Researcher: The target is a nuclear transport factor 2 family protein from Actinomycetota: MPLDLPYPDDDDRSARAASLRSRDAVQAGDKERWLSLFTEDAVVADPVGPSVFDEVGDGHRGPDAIAAFWDAAIAPNSVHMDIYRSHAGANQVANVATVTTTLGDGSQAEIDIVAVYTIDETSGLIESMRAYWEMSAMRFRPAPTD

The starting antibody Fv, with VH and VL each numbered sequentially, is: VH: QVQLQESGPGLVKPSETLSLTCTVSGFSLEHALLHWVRQAPGKGLEWLGVILGPKYESYNTPFTSRLTISVDTSKNQFSLKLSSVTAADTAVYYCARSQMSAIDHWGQGTLVTVSS VL: EIVLTQSPDFQSVTPKEKVTITCRASQSVKNTLHWYQQKPDQSPKLLIKHASTLESGIPSRFSGSGSGTDFTLTINSLEAEDAATYYCQQSLSSPETFGQGTKLEIK

Co-folded model of the target and the binder:
Amino acid sequence: MPLDLPYPDDDDRSARAASLRSRDAVQAGDKERWLSLFTEDAVVADPVGPSVFDEVGDGHRGPDAIAAFWDAAIAPNSVHMDIYRSHAGANQVANVATVTTTLGDGSQAEIDIVAVYTIDETSGLIESMRAYWEMSAMRFRPAPTD
Amino acid sequence: QVQLQESGPGLVKPSETLSLTCTVSGFSLEHALLHWVRQAPGKGLEWLGVILGPKYESYNTPFTSRLTISVDTSKNQFSLKLSSVTAADTAVYYCARSQMSAIDHWGQGTLVTVSS
Amino acid sequence: EIVLTQSPDFQSVTPKEKVTITCRASQSVKNTLHWYQQKPDQSPKLLIKHASTLESGIPSRFSGSGSGTDFTLTINSLEAEDAATYYCQQSLSSPETFGQGTKLEIK
């Protein structure tokens, strides 16, 4: 069963708190709020490695590349993330989660991931987000017919 | 260097199956959405369908009963089979790939004529 | 199915003019709309992705704007080499669809 993690207080600068702020912004479809969670030189790799979102697989570095990732992967869709385990250490957290994405046509894609967040401890902003998952493990469900 | 190249017969008889192959290089088929698009002479672009690995495929509505897209990763190829063709299927056929949902690379296109 | 309607179908243009091509979607495609250029006897070429992001290697005289249902491709100071047919395309919802095309010719 998913963890019931409380939404963090505004002054919580832990990596777990940063990960929950990121999830909330993504689930709300709030691009400006989501982008504000990252440092100026942050990297987003989702998934890590070459993919439909990242041909080279070096990650999306900096605000323009991270915004482009949002536009390609998040903006068209409705995203929901259930976190089952959350393991913090130093300025990092690893979350074991299931992401369910509802596509523009109403079909759904579901994937189990591990997402690792690294933060700048002074600001609490995300320096990197790295999600580990394989396209071959994705489960697709067609849009329901009425 | 990303490249896609269509191959197959340029002439197909009515009622037969149109079969085309796209050979790719410079990227992994597993990590790309692979499209077929056609263009009748003097007409616009018509999206036929897409495939992503073994788990996702989608076809344009008029073609769902007679179009199949398949992938052979060992040969760096993906293919199109369109059954029961008529003169209305005469077109230039493009294979293409998309990254970040936009089609960023296209093959040169191959003309297929359906004629007796 | 989302229908994309471009305007105009055809325009005869003079070099150095500003050219505007519109694309209207029958329902929202959010920002998931792309623009392509196709010169005679050539494959299409991606110009603009996600409504407004210029593809690498495309001249800055091209720009895109809009979201939802109404989108615009702008060519600021047209060049002779820009004579081509332009297509919008949505990839939000399957089946993916193209507009009918806008042909630009040089006067």

Modeller: Every structure and binding effect here is a computed estimate, presumably reasonable, but not a measurement.

Researcher: VL H50, in CDR-L2, rests against the target's helical residues D71 and A72. If H50K were made, would you call the result a stronger or weaker binder?

Modeller: Much weaker, by prediction, so the starting design remains the parent sequence. No reliable binding arrangement emerges. Lysine might seem a natural partner for aspartate, but a flexible charged chain may be a poor substitute for the ring's packing.

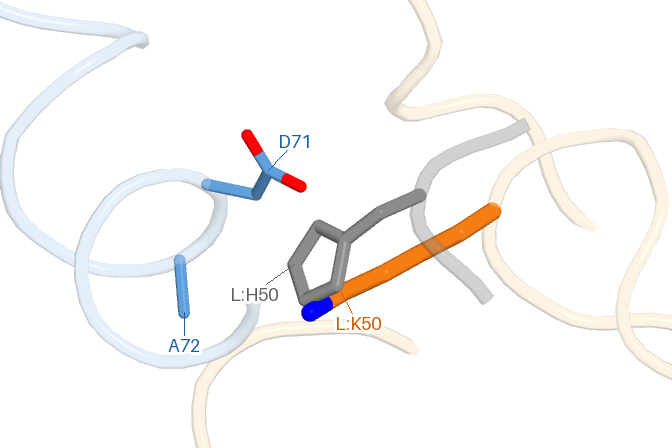
VL H50K, with the old side chain gray, the new one orange, and target D71 and A72 blue. In every panel, a dashed line is a polar contact in that particular model; some don't hold up in repeat predictions, and the text doesn't count them.

Researcher: VH K55, in CDR-H2, touches target S136. Is the K55I variant a stronger or weaker binder than the parent sequence?

Modeller: Neither; it is predicted to be about on par, and K55 stays. Isoleucine meets target M135 and F140 instead, perhaps trading one contact for others of similar value.

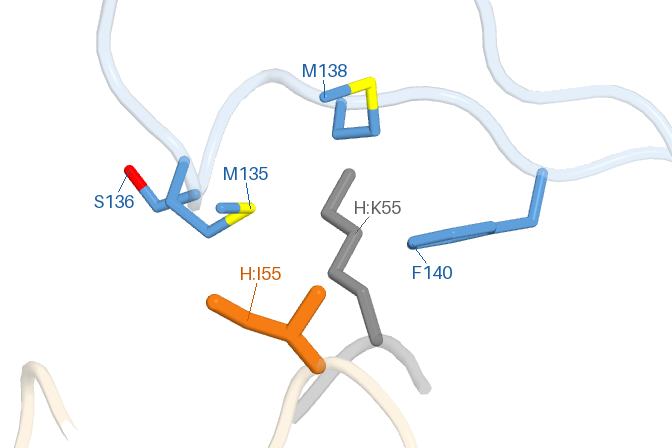
VH K55I with target M135, S136, M138 and F140.

Researcher: VH L52, also in CDR-H2, lies against target V52 and M135. Is L52Y worth it?

Modeller: Not for binding; no change is expected, so leucine stays. Tyrosine touches the same hydrophobic residues, and its ring and hydroxyl appear to add nothing useful.

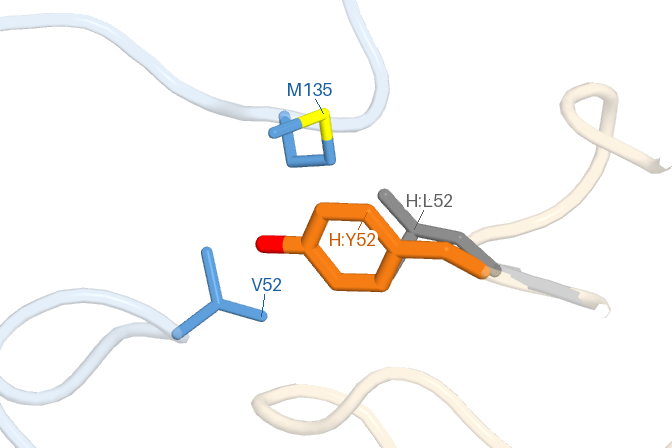
VH L52Y with target V52 and M135.

Researcher: VH M100, in CDR-H3, makes a backbone-to-backbone hydrogen bond with target V52 and nestles against target F53, H60, A68 and A72. Would M100Q give a stronger or weaker binder?

Modeller: Far weaker in the prediction, and the swap is dropped. The antibody cannot be placed with confidence. Glutamine is about as long as methionine, but its amide probably pays a price for leaving water to enter a largely nonpolar pocket.

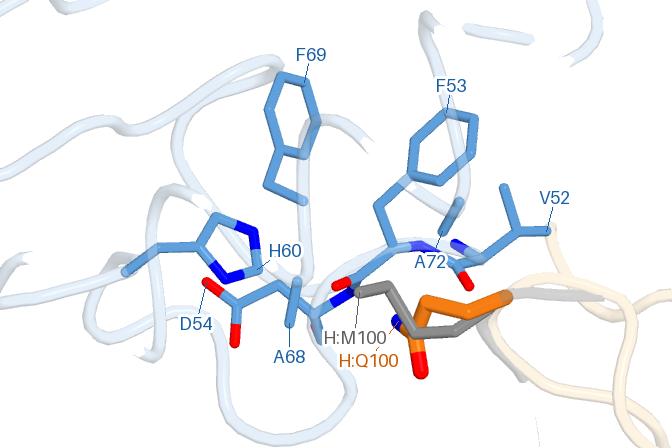
VH M100Q laid onto the parent sequence's pose, with target V52, F53, H60, A68 and A72 among the residues drawn.

Researcher: Starting from that same methionine, is the VH M100I variant stronger or weaker than the parent sequence?

Modeller: Stronger, as modelled, and it becomes the parent sequence. Isoleucine contacts target V52, F53, A72 and A73. Contacts with target H60 and A68 go, as do the backbone hydrogen bonds to target V52 from both this position and VH H31. A branched, less flexible hydrophobic side chain plausibly fits well enough to outweigh those losses.

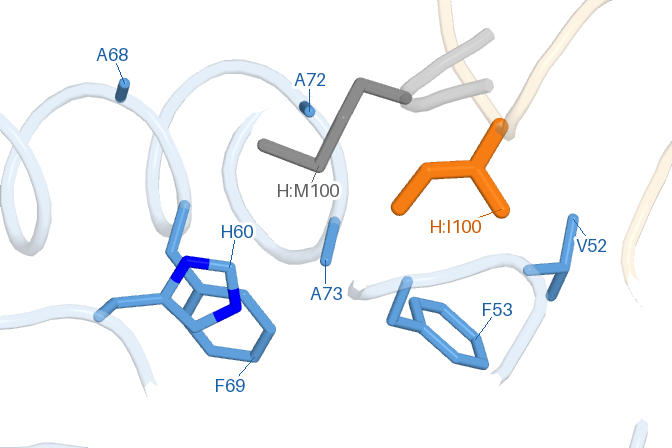
VH M100I with target residues including V52, F53, A72 and A73.

Researcher: VL L92, in CDR-L3, sits against the target's loop residues P76 and G104. Is L92F worth making?

Modeller: Probably, yes. A gain in binding is predicted, and the swap is carried forward. Phenylalanine keeps the same partners, although VL K30 loses its hydrogen bond to the backbone of target P76. A broad, flat ring may cover the proline and the exposed glycine backbone better than leucine does.

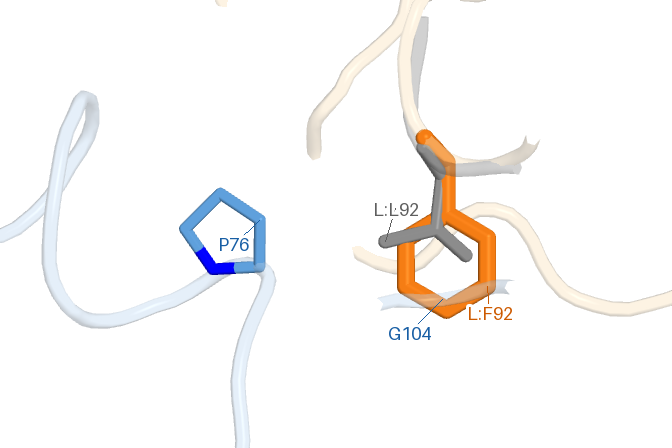
VL L92F with target P76 and G104.

Researcher: VL N31, in CDR-L1, hydrogen-bonds to target D71 in the starting design, but now only grazes target D71 and A75. With N31I, would you expect stronger or weaker binding?

Modeller: Stronger, by prediction, so it joins the parent sequence. Isoleucine settles against target D71 and A75, while VH Q99 loses contact with target E55. With the asparagine's hydrogen bond already gone, there is probably little cost in exchanging its amide for nonpolar bulk against the helix.

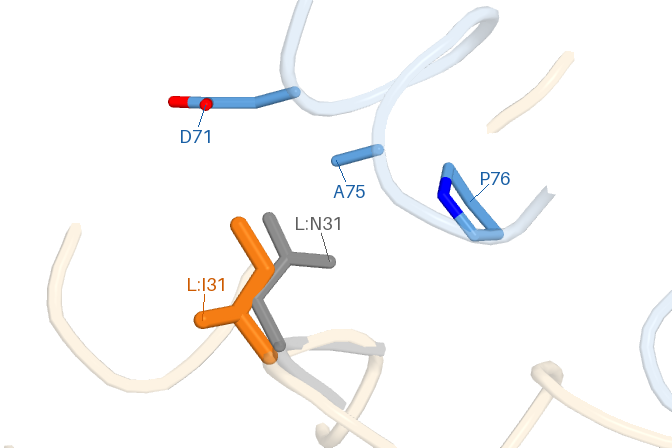
VL N31I with target D71, A75 and P76.

Researcher: VH P54, in CDR-H2, has no consistent contact with the target. Is the P54D variant stronger or weaker than the parent sequence?

Modeller: Neither; computed binding is about level, and proline stays. Aspartate finds no lasting partner either, so this position seems too far from the target to matter much.

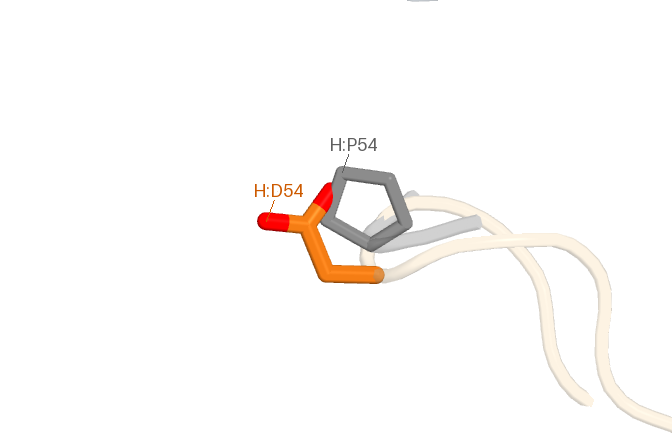
VH P54D, with no target residue near enough to draw.

Researcher: VL K30, in CDR-L1, now hydrogen-bonds to the backbone of target A75 and leans on target P76. Is K30I worth it?

Modeller: Probably not; binding is predicted to fall sharply, so lysine stays. There is no dependable complex to inspect. Isoleucine's side chain cannot donate a hydrogen bond, and the lysine's long reach to the target backbone may be what is missed.

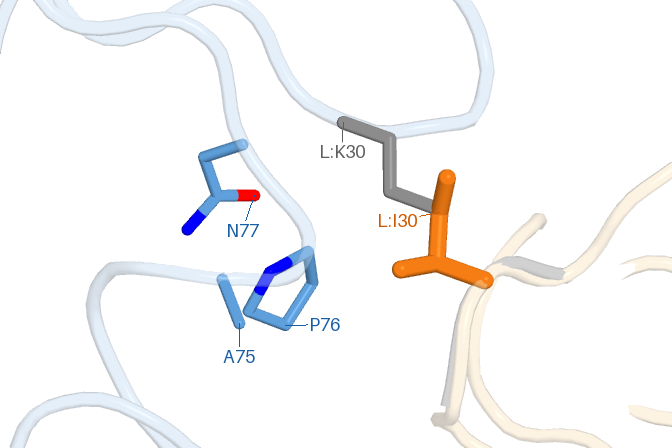
VL K30I laid onto the parent sequence's pose, with target A75, P76 and N77.

Researcher: VH K55 now both touches target S136 and hydrogen-bonds to its backbone. If K55V were made, would the binder be stronger or weaker?

Modeller: Neither; the prediction is comparable to before, and the swap is not kept. Valine contacts target M135 instead. Elsewhere, VH Q99 loses its hydrogen bond to the backbone of target V52, and VL S93 loses contact with target D105. The new hydrophobic contact may offset these losses, or they may matter little.

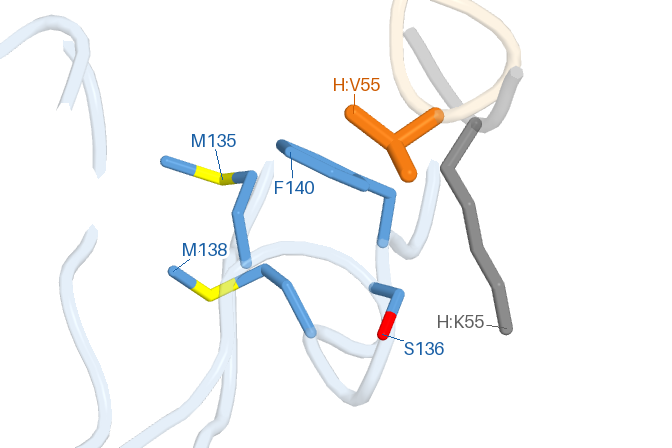
VH K55V with target M135, S136, M138 and F140.

Researcher: VH A32, in CDR-H1, just brushes target V52. Is the A32G variant a stronger or weaker binder than the parent sequence?

Modeller: Neither, about on par as modelled, so alanine stays. Glycine's contact is also marginal, and VH H31 gains a hydrogen bond to the backbone of target P50. The alanine's methyl group apparently contributes little.

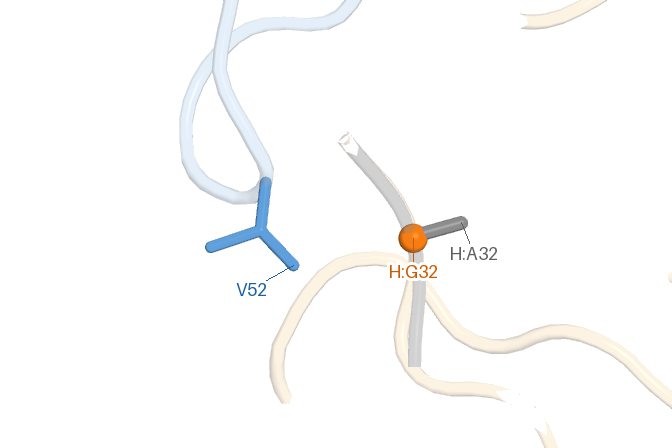
VH A32G with target V52.

Researcher: Back at VH K55, with its contact and hydrogen bond to target S136, is K55L worthwhile?

Modeller: Not for binding; no change is expected, and the parent sequence stands. Leucine gives up the hydrogen bond but touches target M135 and S136, while VL T32 gains packing against target P76. Lysine, isoleucine, valine and leucine fare alike here, which suggests a tolerant edge of the interface.

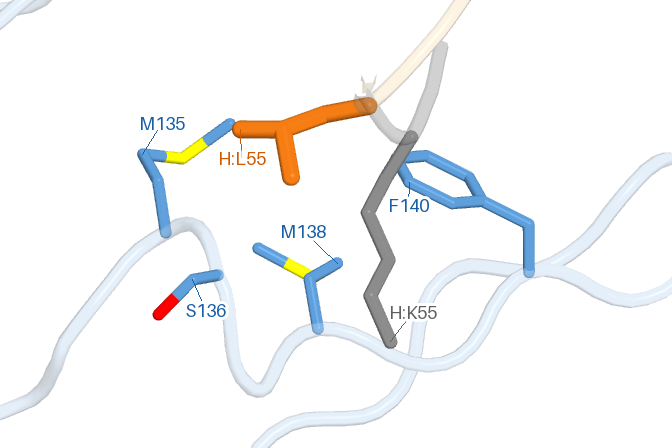
VH K55L with target M135, S136, M138 and F140.

Researcher: VH H31, in CDR-H1, lies along the target's loop at P50 and S51. Would you call H31T stronger or weaker?

Modeller: Neither; predicted binding is comparable, and histidine stays. Threonine keeps both contacts, so the ring seems dispensable. As with VH K55V, the hydrogen bond from VH Q99 to target V52 and the contact between VL S93 and target D105 disappear without evident cost.

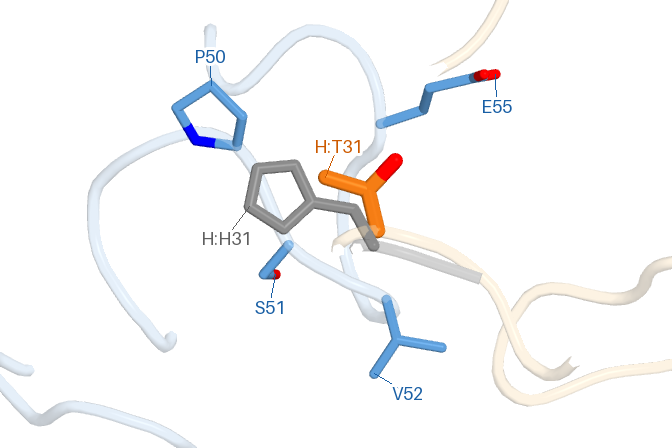
VH H31T with target P50, S51, V52 and E55.

Researcher: VL T32, in CDR-L1, makes only glancing contact with target P76. Is T32D worth it?

Modeller: Probably not; a large drop in binding is predicted, and threonine stays. Aspartate does press against target P76, and VH H31 regains its backbone hydrogen bond with target V52, while VL S93 loses contact with target G104. Those changes do not explain so large a drop. Possibly a carboxylate is costly beside a nonpolar proline, on a target surface that already carries several acidic residues.

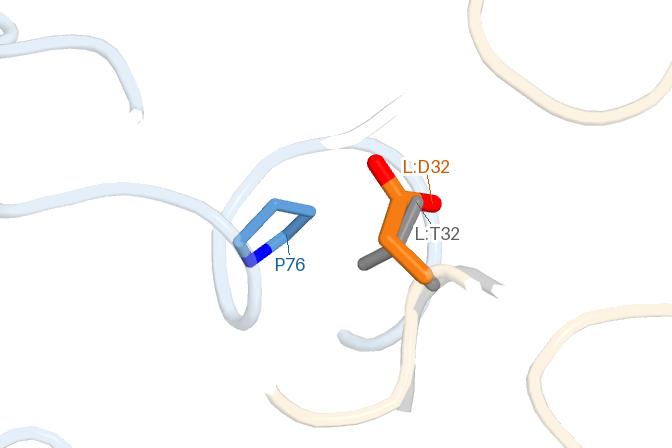
VL T32D with target P76.

Researcher: Which design comes out best overall?

Modeller: The one carrying VH M100I + VL L92F + VL N31I. It is predicted to bind far better than the starting design, with a confidently modelled interface: VH: QVQLQESGPGLVKPSETLSLTCTVSGFSLEHALLHWVRQAPGKGLEWLGVILGPKYESYNTPFTSRLTISVDTSKNQFSLKLSSVTAADTAVYYCARSQISAIDHWGQGTLVTVSS VL: EIVLTQSPDFQSVTPKEKVTITCRASQSVKITLHWYQQKPDQSPKLLIKHASTLESGIPSRFSGSGSGTDFTLTINSLEAEDAATYYCQQSFSSPETFGQGTKLEIK

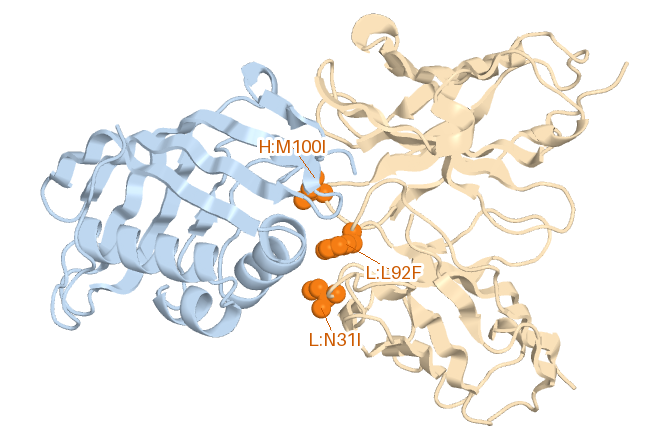
The whole final complex, with the target pale blue, the binder pale orange, and the side chains changed by VH M100I + VL L92F + VL N31I as orange spheres.

Researcher: What does this target want from a binder?

Modeller: The predictions favor well-fitted hydrophobic side chains around the target's V52 and F53 and its stretch from D71 to P76. That means isoleucine at VH 100 between loop and helix, isoleucine at VL 31 against the helix, and phenylalanine at VL 92 over target P76 and G104.

They also favor keeping the ring of VL H50 against target D71 and A72, and the long hydrogen-bond donor VL K30 by the backbone of target A75. VH R97 forms a salt bridge with target E55 and VH Y56 contacts target F140, though no variant tests either.

They disfavor glutamine at VH 100, lysine at VL 50, aspartate at VL 32 and isoleucine at VL 30, so added hydrophobicity appears to help only in particular places. The swaps at VH 31, 32, 52, 54 and 55 are tolerated but bring no predicted gain.